# Nanobody substitutions at the interface with a NinB family protein

The target was a NinB family protein from Oceanospirillales.

Target sequence: MTKEVVIRVDSIKGAQFALSRASAAISKGIEAGPIEVVLRRPGKSRLQEEKYHAMIGDIHRQCFRGYSVEGVKAVLVNQFAHEMEEQGTPLSKPGERVWDWVLQSPVYVRPSTTKFRKAEAAAFMEFLYATGAELEVAWSEPALKAYSEFKEAA

Starting nanobody (VHH), numbered sequentially along the chain: QVQLQESGGGSVQPGGSLTLSCAASGYTDSIKYMGWFRQAPGKENEGVAAINTRSGDATYADSVKGRFTISRDNAKDTVYLRMNSLKPEDTAIYYCASATRTFGGLMVKKYWGQGTQVTVSS

Predicted starting complex, target first:
């Protein structure tokens, strides 16, 4: 999981300080390679992604060292999508096969967690918790907090 | 229930060779895969090589193919990583890992050792 620098700007008055912080972050980050700067609205899906990342991080650290966290997330999402299809409750925005006309073969585009509906996000959180139990993951305090906050909201 | 102990790390010059070993102890009967991953400072873990303990089939990261060889001695529950033509980018802590199963095609590496340092510098 790539560590992302997020700088929240709530007002024009705070923007100059935020730009100063952004400049410092860019200067440091360029030492490791190219940097993208993204301007976006704060979103509910970002907070939900942080909860997934806490649980996925524990699974990754304890079971899948040597693989990238992005790869482990992809495998978990694909497994979840498959189980939802087998249960007769496929995702509303499923993965798709996209035909590559140059290579004349299908390319699979996995489902995006940012597009999960509320019920699907809840099912994914339960899937992560159950998977961690199956793989004997010892949940960290951030992951337990993320799961407990999900259960309270449900 | 499984303990893994790495050894054989050290400092070498570019082009040099090292052989790492990893001894497994404890409840080892269920181990299906053994292998190595590494971590350089400030970088994510990278899988290096793995071997299926039943079939002997080995897999390698692209960055080490042709230079590294994984092998094992089932009688001793020991795995070796022979590293030839070492480069500065091979500098890392090398961890031995074992797995009893897969999930979604990935090896589930529940046990790993404390690591052994390999440093490649002139």
């Amino acid at each position: 999981m790539t560590k992302e620098v997020v700088i929240r700007v709530d007002s024009i008055k705070g923007a100059q300080f935020a730009l100063s912080r952004a400049s410092a972050a860019i200067s440091k980050g360029i030492e490791a390679g190219p940097i993208e700067v993204v301007l976006r609205r704060p979103g509910k899906s970002r907070l939900q992604e942080e909860k997934y990342h806490a649980m996925i991080g524990d699974i990754h650290r304890q079971c899948f060292r040597g693989y990238s966290v992005e790869g482990v997330k992809a495998v978990l999402v694909n497994q979840f999508a498959h189980e939802m299809e087998e249960q007769g409750t496929p995702l509303s925005k499923p993965g798709e096969r996209v035909w590559d006309w140059v290579l004349q073969s299908p390319v699979y585009v996995r489902p995006s967690t940012t597009k999960f509906r509320k019920a699907e996000a809840a099912a994914f959180m339960e899937f992560l918790y159950a998977t961690g139990a199956e793989l004997e993951v010892a949940w960290s305090e951030p992951a337990l907090k993320a799961y407990s906050e999900f259960k309270e909201a449900a | 229930q499984v303990q893994l102990q790495e050894s054989g790390g050290g400092s070498v010059q570019p082009g040099g060779s090292l052989t790492l070993s990893c001894a497994a102890s404890g409840y080892t009967d269920s181990i299906k895969y053994m292998g190595w991953f590494r971590q350089a400072p400030g970088k994510e873990n990278e899988g290096v090589a793995a071997i299926n303990t039943r079939s002997g089939d080995a897999t390698y990261a692209d960055s080490v193919k042709g230079r590294f060889t994984i092998s094992r001695d089932n009688a001793k529950d020991t795995v070796y990583l022979r590293m030839n033509s070492l480069k500065p980018e091979d500098t890392a802590i090398y961890y031995c890992a074992s797995a009893t199963r897969t999930f979604g095609g990935l090896m589930v590496k529940k046990y790993w050792g404390q690591g052994t340092q390999v440093t490649v510098s002139s």

All structures and binding outcomes here were predicted by computer, and none was measured.

## CDR3 against the target's Cys63–Gln79 stretch

The first step made L106F in CDR3 of the starting design, which served as the initial reference. Binder Leu106 had rested against target Phe64, Tyr67 and Val75. The substitution was predicted to hurt binding severely and was dropped. The variant could not be placed reliably on the target, so no new contacts could be read. A rigid aromatic ring may have fitted poorly in a hydrophobic site that accommodated leucine.

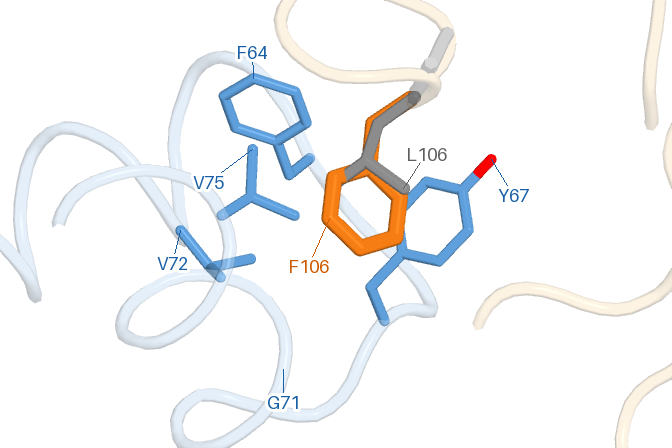
L106F, with the old side chain in gray, the new one in orange, and target Phe64, Tyr67, Gly71, Val72 and Val75 in blue. Only one of the repeated predictions is pictured each time, with dashes for its possible hydrogen bonds; the discussion ignores those that don't recur across predictions.

G104Q added a side chain where binder Gly104 had only grazed target Val75 and Gln79. In the prediction, the variant performed worse than the reference and was not kept. Gln104 lay against both residues and hydrogen-bonded to Gln79, while binder Arg101 lost its contact with target Leu135. Glycine may have allowed a loop shape that mattered more than the added contacts.

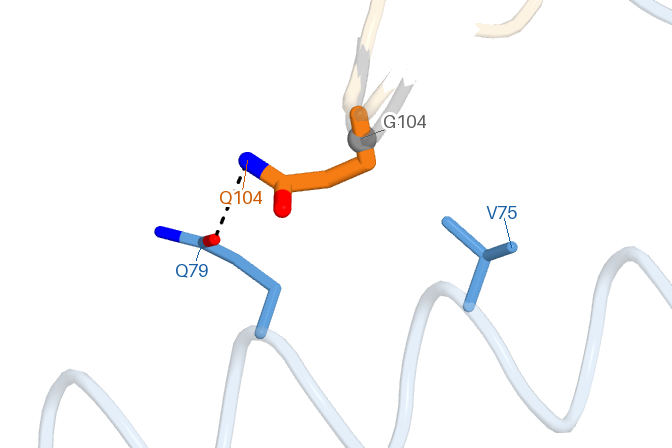
G104Q beside target Val75 and Gln79.

K109F replaced a lysine that had made a main-chain hydrogen bond with the backbone of target Cys63 and had also bonded to the backbone of Arg65. After K109F, the predicted affinity was about the same, and the reference stood. Phe109 kept only the Cys63 bond. Binder Phe103 gained contact with target Leu135, but framework Phe37, Gly47 and Trp112 lost their links to target Arg65, Gly66 and Gln62, respectively. The position probably tolerated the change because main-chain pairing needs no particular side chain.

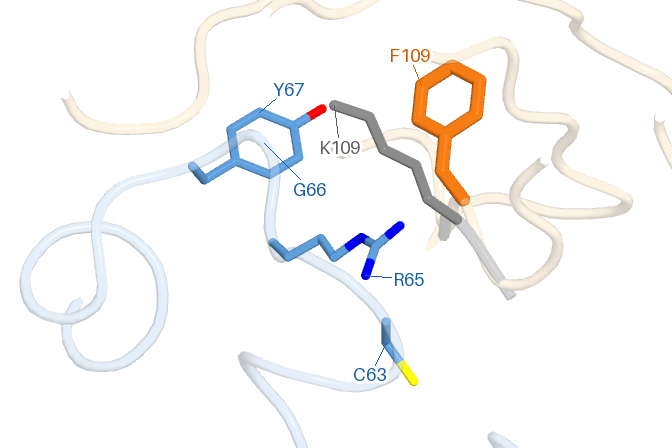
K109F with target Cys63, Arg65, Gly66 and Tyr67.

The next step combined L106M, V108M and K109L. Binder Leu106 had touched target Phe64, Tyr67 and Val75, Val108 had sat against target Cys63, Phe64 and Leu135, and Lys109 had bonded to the target backbone at Cys63 and Arg65. Predicted binding went down sharply, and the set was discarded. No dependable bound structure emerged. A long methionine may have crowded the space that compact Val108 filled, but the loss could not be assigned to any one substitution.

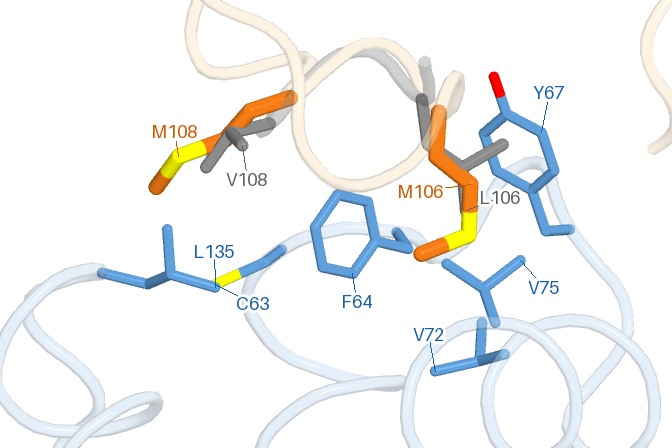
L106M and V108M among target Cys63, Phe64, Tyr67, Val72, Val75 and Leu135.

## The CDR3 base near target Leu135 and Glu136

K110L changed a lysine that had leaned on target Cys63 and hydrogen-bonded to the backbone of target Leu135 and Glu136. It appeared to hurt binding greatly in the prediction, so Lys110 stayed. The model gave no trustworthy complex. A leucine side chain cannot donate hydrogen bonds, and it plausibly left this piece of target backbone without a polar partner.

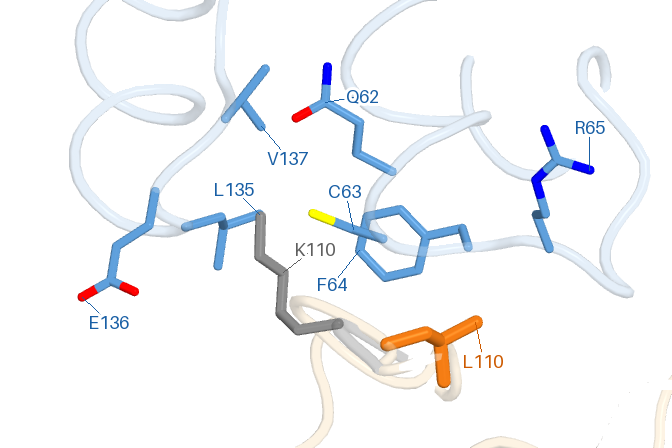
K110L laid onto the reference's pose, near target Cys63, Arg65, Leu135 and Glu136.

## The middle of CDR3 and the target helices

G104F put an aromatic ring at the binder glycine that had lightly brushed target Val75 and Gln79. The variant was computed to perform far worse than the reference and was set aside. Its position on the target was uncertain. As with glutamine, losing glycine's backbone freedom may have distorted the loop, this time with no side-chain hydrogen bond to compensate.

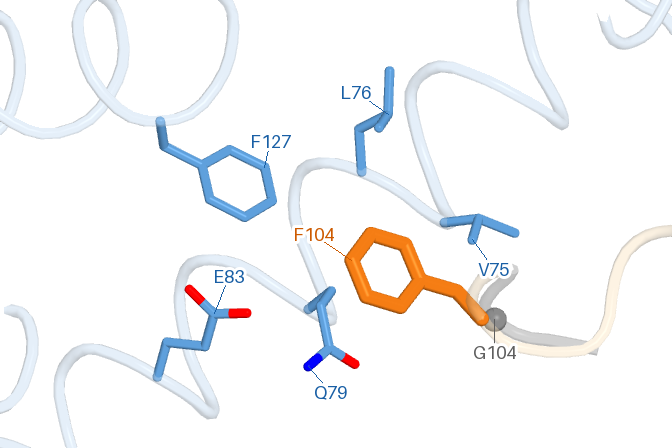
G104F with target Val75, Leu76, Gln79, Glu83 and Phe127.

L106S exchanged the binder leucine lying on target Phe64, Tyr67 and Val75 for serine. After this substitution, the expected affinity was much lower, and leucine was retained. No binding mode could be assigned with confidence. Serine was probably too small and polar to cover these largely nonpolar side chains.

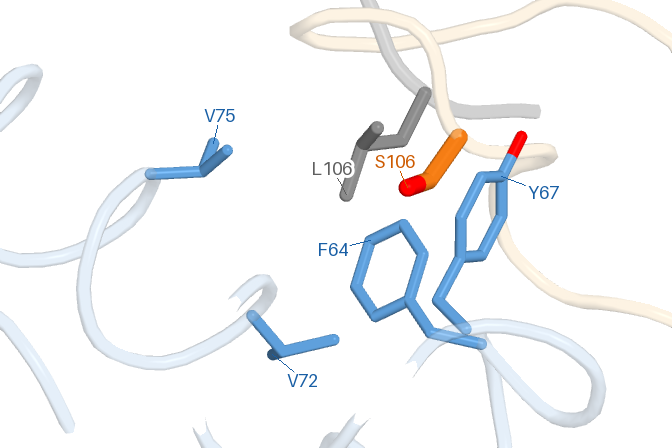
L106S overlaid on the reference's pose, with target Phe64, Tyr67, Val72 and Val75.

R101P, F103Y and L106G came together. Binder Arg101 had contacted target Glu134 and Leu135, forming a salt bridge with the glutamate. Binder Phe103 had nestled among target Phe64, Val75, Leu76, Gln79 and Thr131, and Leu106 had covered target Phe64, Tyr67 and Val75. Modelled binding fell steeply, and none of the three was kept. The complex was too uncertain to interpret. The removed charge, a hydroxyl in a mostly nonpolar pocket and the missing leucine side chain could each have contributed.

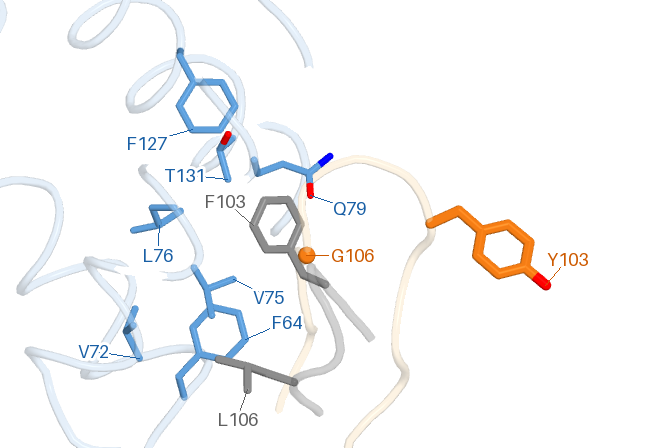
F103Y and L106G laid onto the reference's pose, with target Phe64, Val72, Val75, Leu76, Gln79, Phe127 and Thr131.

F103N changed only the binder ring that had occupied the pocket formed by target Phe64, Val75, Leu76, Gln79 and Thr131. It was predicted to weaken binding greatly and was rejected. The nanobody found no convincing placement. A short amide would likely have left much of the pocket empty while being costly to remove from water.

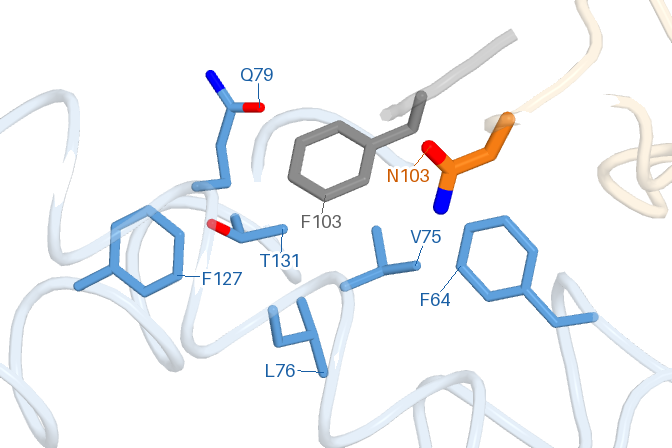
F103N superimposed on the reference's pose, among target Phe64, Val75, Leu76, Gln79, Phe127 and Thr131.

M107I altered a binder residue that had met the target through a hydrogen bond from its backbone to Tyr67. Against the target, the variant was predicted to perform far worse than the reference, which kept methionine. There was no reliable model of the complex, and the old contact did not explain the loss. One possibility was that isoleucine, which branches next to the backbone, disturbed the local loop shape.

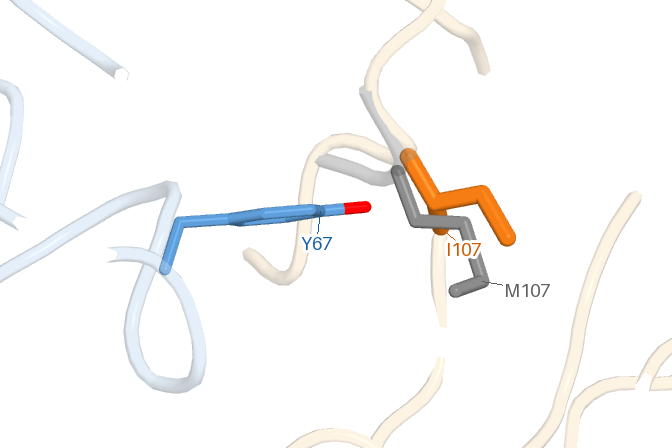
M107I next to target Tyr67.

G104Y returned to the binder glycine at the fringe of target Val75 and Gln79. Computed affinity was lower afterwards, and glycine stayed. Tyr104 lay against target Gln79 and hydrogen-bonded to it, but binder Phe103 lost its own contact with Gln79, and framework Trp112 lost target Gln62. All three replacements of Gly104 had fared worse, suggesting that a side chain here interfered with the seating of the loop. The two that bonded to Gln79 cost less than phenylalanine.

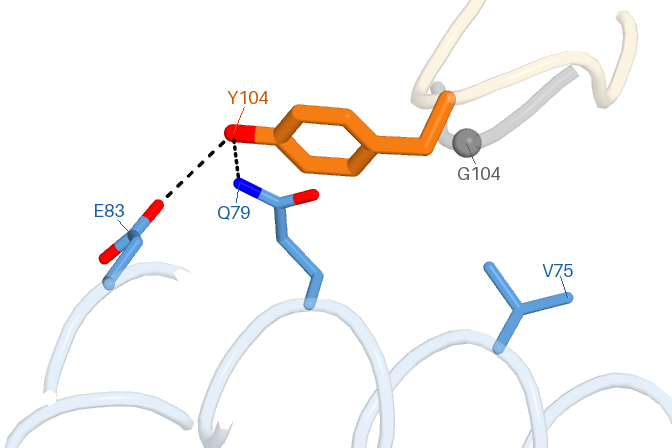
G104Y beside target Val75, Gln79 and Glu83.

## The target loop around Arg65

K109R replaced the binder lysine that had bonded to the backbone of target Cys63 and Arg65. Predicted binding went up, and the variant became the reference. Arg109 kept both bonds and also rested on target Tyr67, while binder Leu106 gained contact with target Val72. The flat guanidinium group probably helped by offering a packing surface while still donating hydrogen bonds, a combination that phenylalanine could not supply.

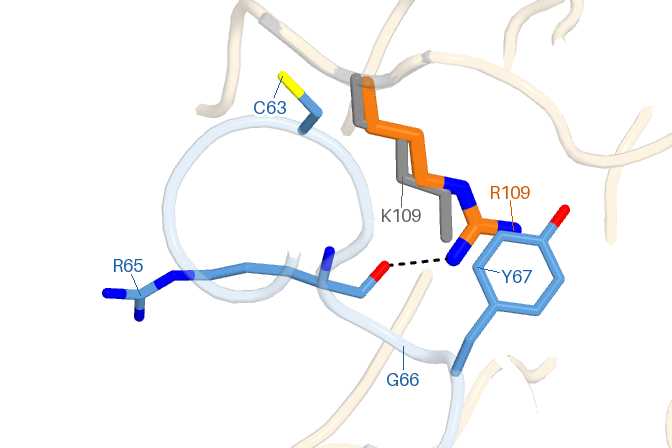
K109R with target Cys63, Arg65, Gly66 and Tyr67.

## The pocket between target Leu76 and Thr131

With Arg109 carried forward, F103Q replaced the ring that had contacted target Phe64, Val75, Leu76, Gln79 and Thr131. In the model it hurt binding badly, and it was dropped. No credible bound arrangement was found. Glutamine is longer than asparagine, but it presumably still lacked the broad nonpolar surface that suited this pocket.

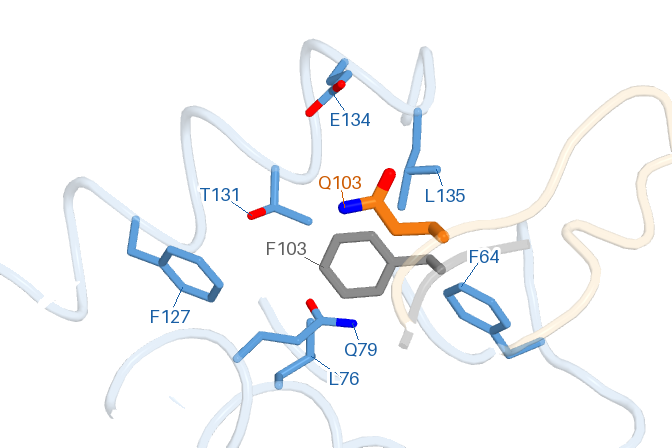
F103Q among target Phe64, Leu76, Gln79, Phe127, Thr131, Glu134 and Leu135.

F103S put serine in place of the same binder phenylalanine, which had reached from target Phe64 to Thr131. The variant's predicted performance was far below that of the reference, and it was not retained. Its placement was again unreliable. Together, the three polar replacements pointed to burial of the ring as a major support of the interface.

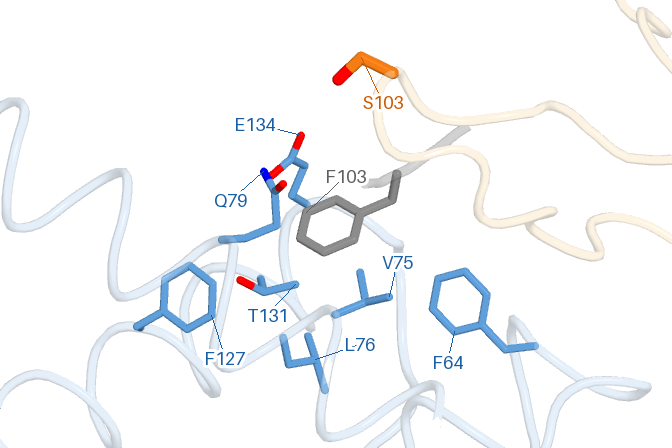
F103S laid onto the reference's pose, with target Phe64, Val75, Leu76, Gln79, Phe127 and Thr131.

F103W exchanged that phenylalanine, still seated against target Phe64, Val75, Leu76, Gln79 and Thr131, for tryptophan. After F103W, the predicted affinity was higher, and this design became the reference. Trp103 preserved all of those contacts and also reached target Phe127 and Leu135, although binder Leu106 no longer touched target Val72. The larger indole probably filled the pocket more completely.

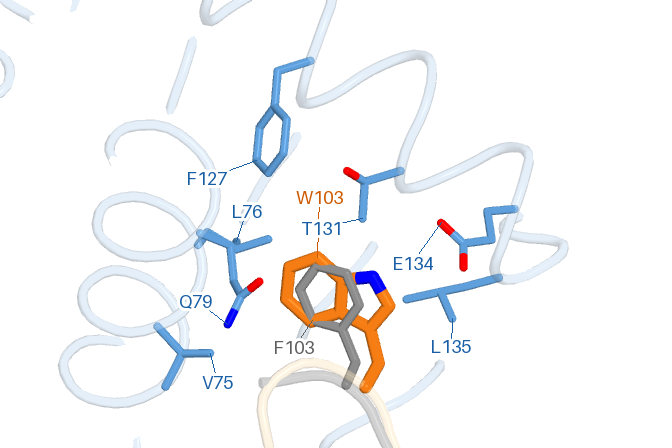
F103W among target Val75, Leu76, Gln79, Phe127, Thr131, Glu134 and Leu135.

## CDR3 and the framework around target Tyr67

L106M, M107F and K110P were made together on the design carrying Trp103 and Arg109. Binder Leu106 had covered target Phe64, Tyr67 and Val75, and the Met107 backbone had bonded to target Tyr67. Binder Lys110 had touched target Cys63 and bonded to the backbone of Leu135 and Glu136. Predicted binding rose, and all three were carried forward.

Met106 kept leucine's contacts and added target Val72, Phe107 kept the backbone bond, and Pro110 only skimmed target Cys63 and Arg65. In the framework, Phe37 traded target Arg65 for Tyr67, and Glu44 gained packing and a hydrogen bond with target Ser68. Binder Gly47 lost its bond to target Gly66, and Val108 lost contact with target Cys63.

Flexible methionine may have followed the hydrophobic surface more closely, and proline may have stiffened the loop base, but no substitution was tested alone. L106M had also been part of a much poorer combination. Losing Lys110 was tolerated here, unlike in K110L, perhaps because Arg109 bonded to the backbone of target Leu135 and Glu136 in the resulting complex.

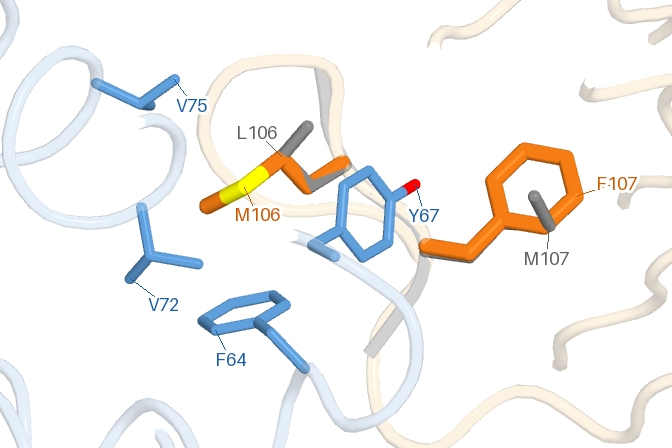
L106M and M107F with target Phe64, Tyr67, Val72 and Val75.

## The whole interface

The best design carried F103W, L106M, M107F, K109R and K110P. It was predicted to bind far better than the starting nanobody, and its interface was modelled with confidence.

Final sequence: QVQLQESGGGSVQPGGSLTLSCAASGYTDSIKYMGWFRQAPGKENEGVAAINTRSGDATYADSVKGRFTISRDNAKDTVYLRMNSLKPEDTAIYYCASATRTWGGMFVRPYWGQGTQVTVSS

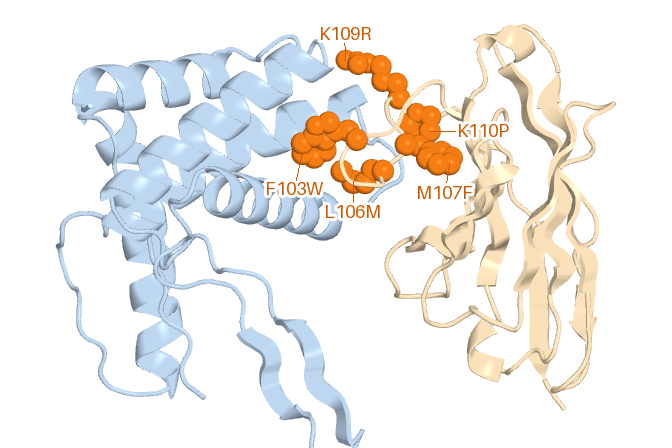
The whole final complex, with the target in pale blue, the binder in pale orange and the side chains that differ from the start as orange spheres.

The predictions favored a hydrophobic CDR3 core on the target helices. Binder position 103 did best with a large aromatic side chain, tryptophan above phenylalanine, in the pocket lined by target Phe64, Leu76, Phe127 and Leu135. Position 106 suited leucine or, in the final combination, methionine against target Phe64, Tyr67 and Val75. Binder Val108 completed this core on target Phe64 and Leu135, though it was never varied alone.

Around the core, the favored design supplied polar partners. Arginine was preferred at binder position 109, where it bonded to the target backbone at Gln62, Cys63, Leu135 and Glu136. Binder Arg101 kept its salt bridge with target Glu134, while framework Phe37, Glu44, Asn45 and Trp112 held the target's Arg65–Ser68 loop.

The predictions argued against smaller polar residues at binder position 103, phenylalanine or serine at 106, isoleucine at 107, and leucine at 110, at least beside Lys109. They also favored leaving Gly104 in place, even over side chains that added contacts with the target.